The target is a DNA ligase D 3'-phosphoesterase domain-containing protein from Planctomycetota.

Target sequence: MNGNRFVVQEHTTPEGIHWDLMLERDGVLLTFRLEDEPAQSLGHTVRAVKIFDHPLRFLTYEGPVQKGTGNVRIADRGAYECRSQSEDLLALALDGIVLRGDFTLTRIEGDEWRFSAQNAHERG

Starting nanobody, numbered sequentially along the chain: EVQLVESGGGLVQAGGSLRLFCAASGFTVSDYYMAWLRQAPGKRREWVALIITDGETAYADSVKDRFTISRDNAKNTVSLQMNSLKPEDTAIYFCARIEDNKYTLWGQGTQVTVSS

All structures here are computed, and each change in binding reflects how a structure prediction model rates that variant's interface, not a measurement.

The first variant, Y32H+Y33N+N101R, lowers predicted affinity. In the starting design, Y33 in CDR1 rests against the target's Q66, which Y32 only brushes. N101 in CDR3 hydrogen-bonds to the target's D20 and lies against its I51 and F52. The variant cannot be placed reliably, so there are no new contacts to read and no single edit to blame. The starting design remains the reference, the best design so far.

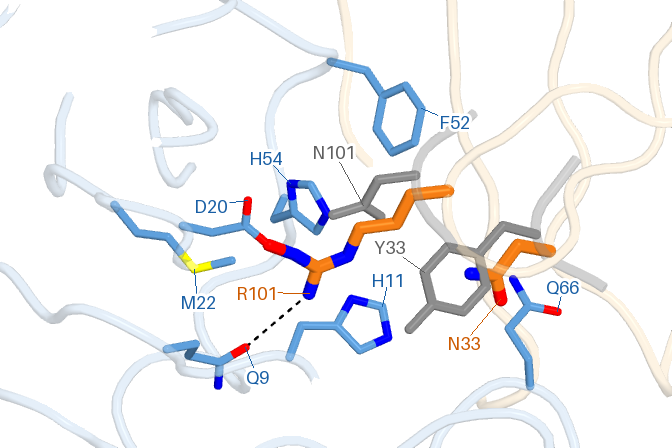
N101R and Y33N near the target's D20, F52, H54 and Q66, with old side chains in gray, new ones in orange and target residues in blue. Only one of the repeated predictions is pictured each time, with dashes for its possible hydrogen bonds; the text counts only contacts that most of the models share.

With Y33W alone, predicted affinity increases. The tyrosine reached only the target's Q66, while the tryptophan keeps that contact and extends to its F52, H54 and F58. The larger indole ring probably pays off by burying more surface against this aromatic cluster. The binder's D100 also gains a hydrogen bond to the target's H11. Y33W is carried into the reference.

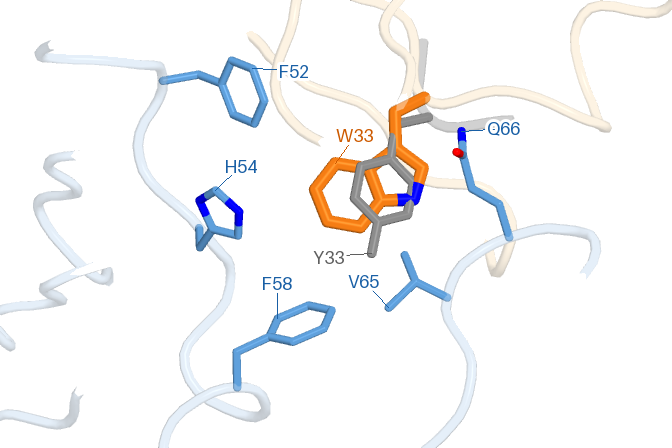
Y33W with the target's F52, H54, F58, V65 and Q66.

The modelled interface deteriorates with I52W in CDR2. The isoleucine sat against the target's F58, whereas the tryptophan meets its V28, H54 and P55 instead. Elsewhere, the binder's D31 loses its salt bridge to the target's K67, and framework residue R44 gains one to the target's E112. The bulky ring may force the nanobody to settle less comfortably, a reminder that wider contact need not mean a better fit.

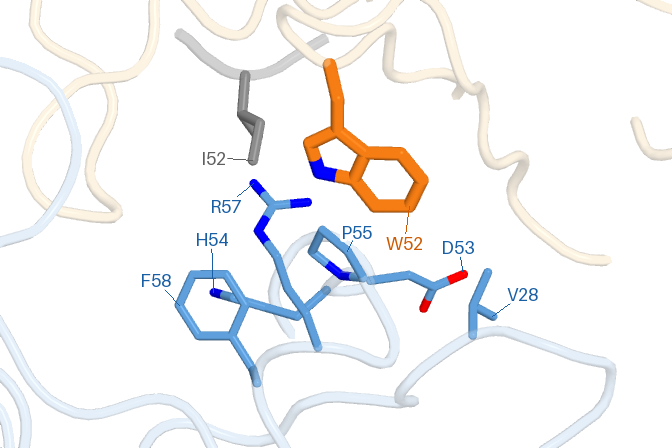
I52W beside the target's V28, H54, P55 and F58.

T53N+A58K+N101Q brings a large decrease in predicted affinity. In the reference, CDR2 residues T53 and A58 only graze the target, the former at Q66 and the latter at V28 and D53. The binder's N101 hydrogen-bonds to the target's D20 and H54. A long lysine or a lengthened amide might not fit, but the variant has no dependable pose in which to check either idea.

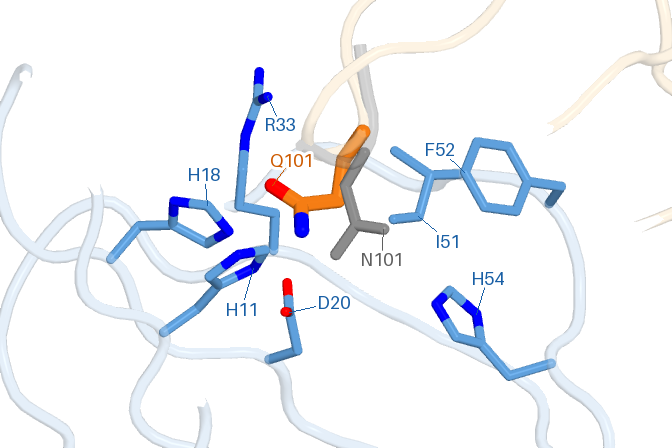
N101Q laid onto the reference pose, near the target's D20, I51, F52 and H54.

T53I leaves predicted affinity essentially unchanged. The threonine skimmed the target's Q66, and the isoleucine skims its V65 and Q66. This position seems too peripheral for a more hydrophobic side chain to bury anything useful, and the edit is not kept.

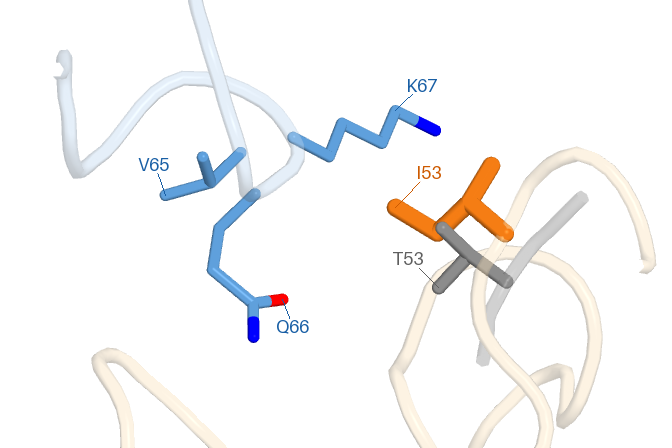
T53I next to the target's V65, Q66 and K67.

For W33T+E56W+T57F, the modelled interface deteriorates sharply, and the binder's placement becomes uncertain. The variant gives up the tryptophan that covered the target's aromatic cluster. It also removes E56 in CDR2, which lay along the target's P55 and formed a salt bridge with its R57, and enlarges T57, which hardly reached that proline. Any of these edits could contribute.

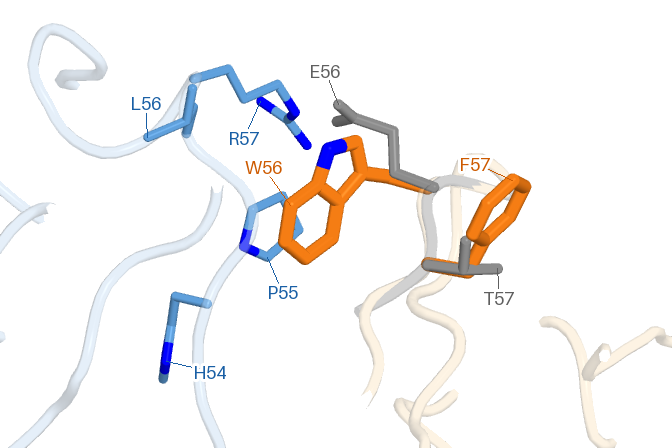
E56W and T57F laid onto the reference pose, beside the target's H54, P55, L56 and R57.

Predicted affinity decreases with E56D+E99H. The shorter aspartate keeps the contact with the target's P55 and the salt bridge to its R57, but no longer lies along that arginine. In CDR3, position 99 goes from grazing the target's Q66 to resting on its T69, and the binder's K102 loses contact with the target's R33. These modest shifts do not clearly explain the decline or show which edit causes it.

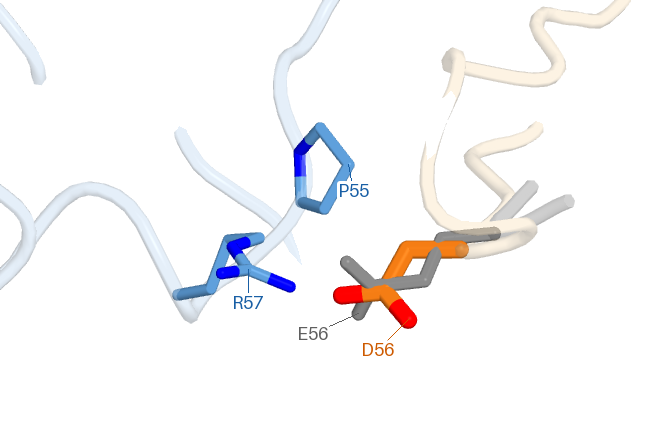
E56D with the target's P55 and R57.

I52T+N101F+K102E also makes the modelled interface deteriorate. Some of its contacts look attractive: E102 turns a like-charge encounter with the target's R33 into a salt bridge, and F101 nestles among the target's H11, F52, H54 and F58. However, phenylalanine cannot make the asparagine's hydrogen bonds to the target's D20 and H54, and the smaller T52 loses hold of the target's F58. The losses apparently outweigh the gains, though the edits cannot be judged separately.

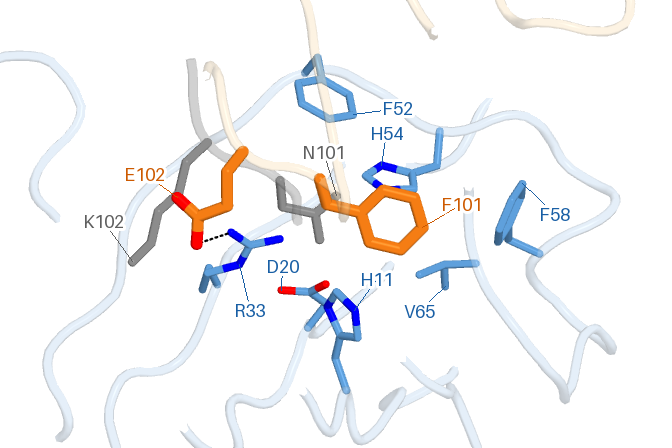
N101F and K102E among the target's H11, D20, R33, F52, H54 and F58.

The modelled interface improves with T28A+A58V. The binder's position 28, in CDR1, makes no lasting contact before or after. At its position 58, alanine only just reached the target's V28 and D53, while valine sits firmly against both and adds the target's P55. Filling this gap with a compact nonpolar group is the likelier source of the gain, although neither edit is tried alone. Both enter the reference, despite the loss of a hydrogen bond from framework residue K64 to the backbone of the target's D26.

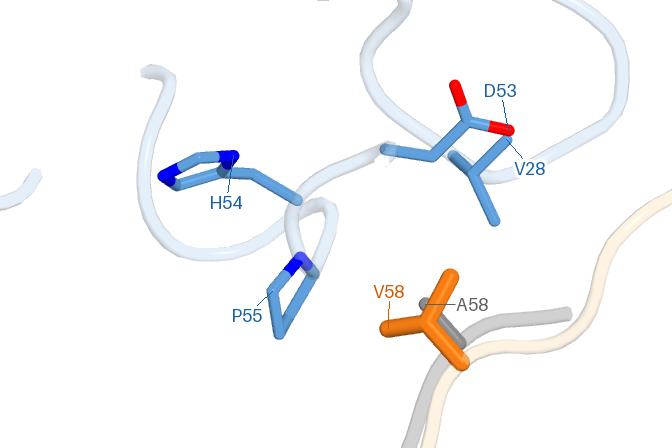
A58V with the target's V28, D53, H54 and P55.

D100G makes no real difference to predicted affinity. The aspartate lay against the target's H11 and T13, and its backbone hydrogen-bonded to the target's Q66. Glycine leaves only glancing contacts there, so the aspartate seems to contribute little on balance, perhaps because burying a charge has its own cost. The reference keeps D100.

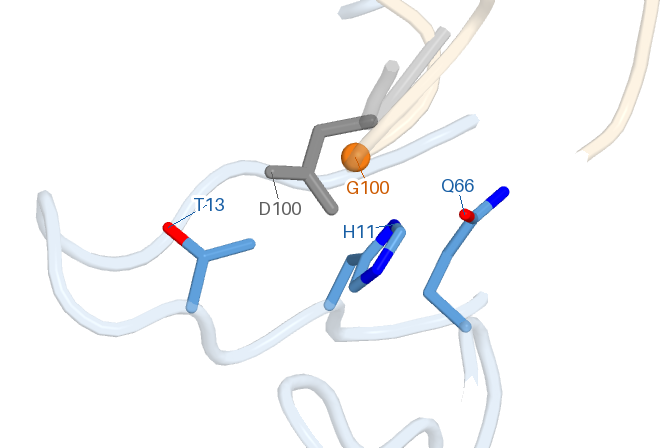
D100G near the target's H11, T13 and Q66.

With E99P, predicted affinity decreases steeply and no trustworthy pose emerges. The glutamate scarcely met the target's Q66, so lost side-chain contact is a poor explanation. Proline restricts the backbone and removes its amide hydrogen, which could distort CDR3 and displace the neighbours that do engage the target.

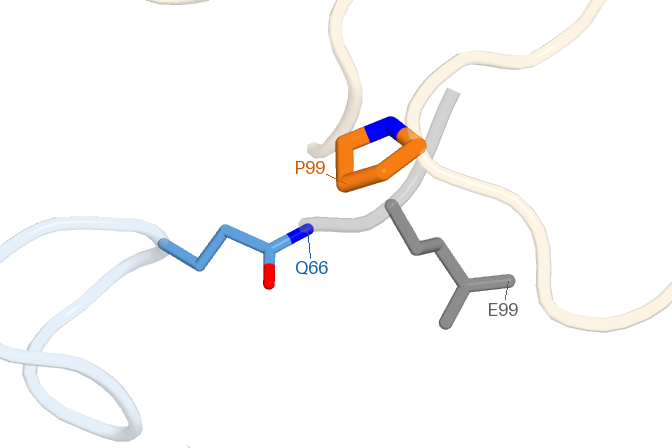
E99P laid onto the reference pose, beside the target's Q66.

I98Y+N101W causes a severe deterioration of the modelled interface. In the reference, both of these CDR3 residues lie against the target's F52, and N101 also hydrogen-bonds to the target's D20, H54 and R33, the last through its backbone. Two large rings may overcrowd this region, but that remains a guess because the variant cannot be docked with confidence.

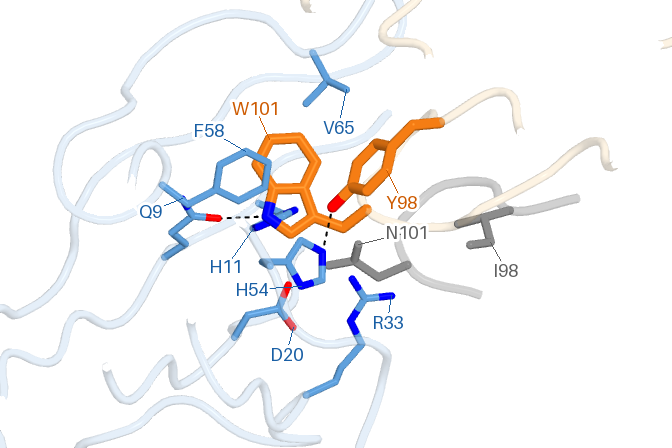
N101W and I98Y near the target's H11, D20, R33, H54 and F58.

Predicted affinity decreases on making W33D. The tryptophan covered the target's F52, H54 and F58, whereas the short, charged aspartate holds no steady contact. Small gains elsewhere, including a hydrogen bond from the binder's D100 to the target's H18, do not compensate. As a single edit, this supports the inference that the aromatic cluster favors a broad ring.

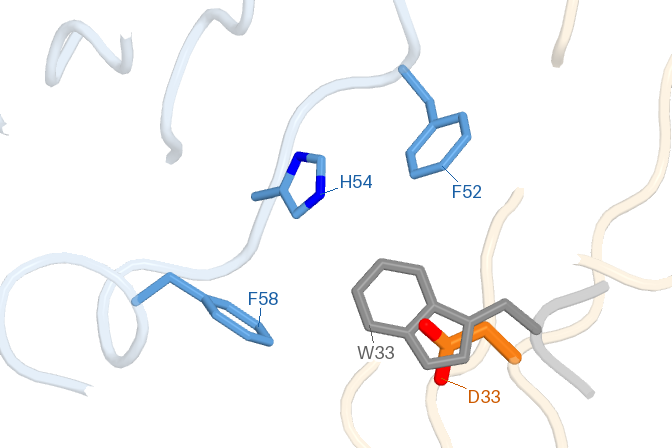
W33D facing the target's F52, H54 and F58.

Y103K, in CDR3, greatly decreases predicted affinity. The tyrosine leaned on the target's F52, but the lysine finds no stable partner, and the whole pose shifts. The binder's W33 leaves the target's F52 and H54 and meets its Y61, while the binder's D31 trades its salt bridge with the target's K67 for a backbone hydrogen bond. Y103 therefore seems to help fix the nanobody's orientation, a bigger role than its modest contact suggests.

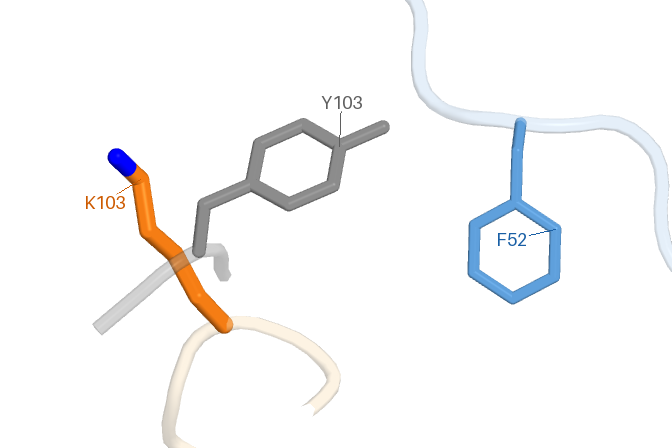
Y103K next to the target's F52.

The modelled interface holds about steady with I98L+D100N. Leucine takes over the isoleucine's contact with the target's F52. Asparagine stays against the target's H11 and T13 and hydrogen-bonds to that histidine, though the backbone bond to the target's Q66 is lost. Both swaps roughly preserve size, which may be why they matter so little. Neither is adopted.

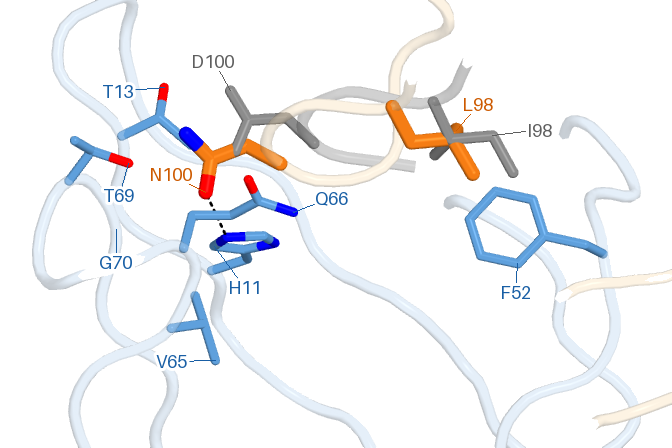
D100N and I98L with the target's H11, T13, F52 and Q66.

E56D+N101G+K102R increases predicted affinity. Arginine at the binder's position 102 forms a salt bridge with the target's E15, whereas the lysine lay against the positively charged R33. G101 gives up the asparagine's side-chain contacts but keeps the backbone hydrogen bond to the target's R33. D56 stays on the target's P55 and loses the salt bridge to its R57.

Better charge pairing and a more flexible CDR3 are plausible reasons, but no edit is isolated. E56D also appeared in a variant that fared worse, so its own effect is unclear. All three edits pass into the reference.

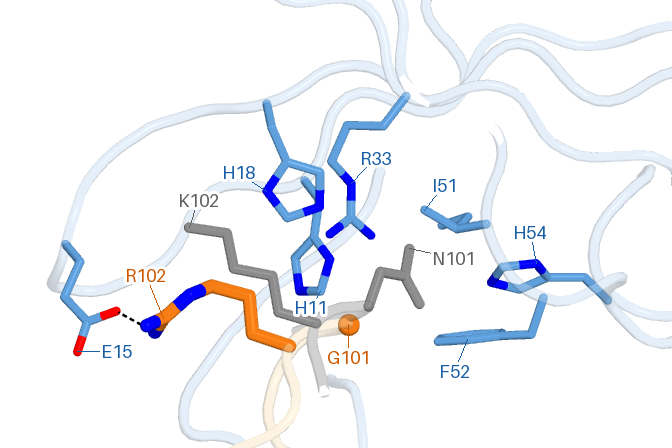
N101G and K102R near the target's E15, R33, I51, F52 and H54.

Under W33E+R102H, the modelled interface deteriorates badly and the pose is no longer reliable. The tryptophan spanned the target's F52, H54, F58, V65 and Q66, a surface that glutamate is poorly suited to cover. Histidine, shorter than arginine and mostly neutral, is unlikely to sustain the salt bridge to the target's E15. The result agrees with W33D, but both edits may take a share.

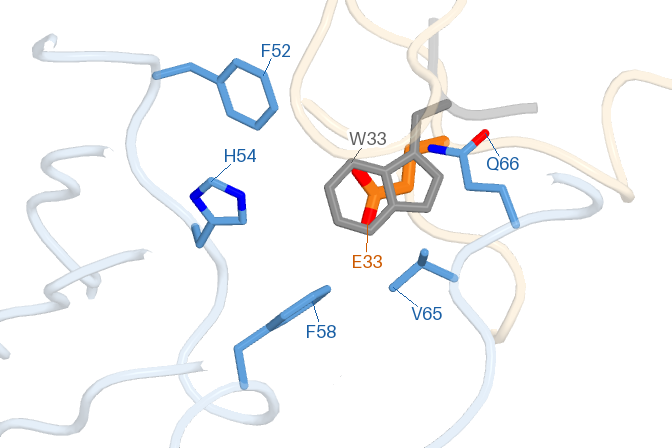
W33E with the target's F52, H54, F58, V65 and Q66.

Predicted affinity decreases heavily with V58N+I98L. The asparagine touches the target's D53 and hydrogen-bonds to its backbone, but abandons the valine's contacts with the target's V28 and P55. The binder's D56 loses that proline too. L98 retains the contact with the target's F52 and the backbone bond to its Q66. Since I98L was tolerated earlier alongside D100N, suspicion falls on V58N, whose hydrogen bond appears a poor exchange for nonpolar contact.

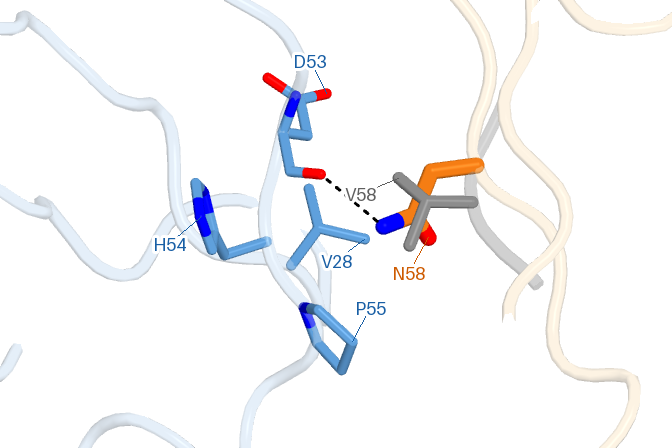
V58N beside the target's V28, D53, H54 and P55.

I98V+D100N has no appreciable effect on the modelled interface. Valine preserves the contact with the target's F52 and the backbone bond to its Q66. Asparagine remains against the target's H11 and T13, still bonded to the histidine, but drops the aspartate's hydrogen bonds to the target's T69 and G70 backbone. Those bonds seem to matter little, and the reference stays as it is.

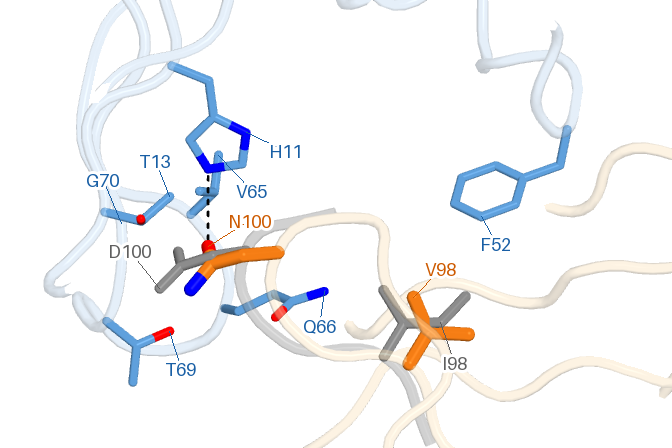
D100N and I98V with the target's H11, T13, F52, Q66, T69 and G70.

The best design overall carries T28A+Y33W+E56D+A58V+N101G+K102R. Its modelled interface is confident and far better than that of the starting design.

Final sequence: EVQLVESGGGLVQAGGSLRLFCAASGFAVSDYWMAWLRQAPGKRREWVALIITDGDTVYADSVKDRFTISRDNAKNTVSLQMNSLKPEDTAIYFCARIEDGRYTLWGQGTQVTVSS

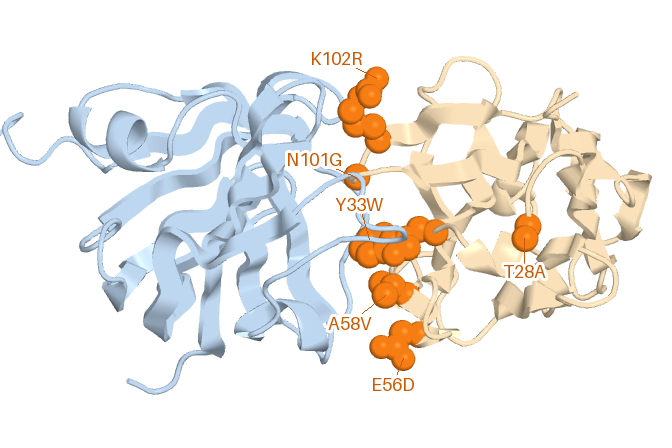
The final complex, with the target in pale blue, the binder in pale orange and side chains that differ from the start as orange spheres.

The predictions favor a binder that surrounds the target's F52 and the nearby H54 and F58 with aromatic and aliphatic side chains. On the nanobody, this means tryptophan at 33 and tyrosine at 103, supported by framework residues W47 and L50. Position 98 accepts isoleucine, leucine or valine. Isoleucine at 52 and valine at 58 suit the adjoining surface around the target's P55, where compact nonpolar groups appear to fit best.

Around this core, the favored design pairs the binder's D31, D54 and R102 with the target's K67, R57 and E15, respectively, though none of these pairs is tested alone. Glycine at the binder's position 101 suffices for the backbone bond to the target's R33, while its positions 53 and 100 are comparatively forgiving.

The predictions disfavor small or charged replacements for the binder's W33, lysine at 103, tryptophan at 52 and proline at 99. Polar residues at 58, tyrosine at 98 and anything larger than asparagine at 101 also look best avoided, although that evidence comes only from combined edits.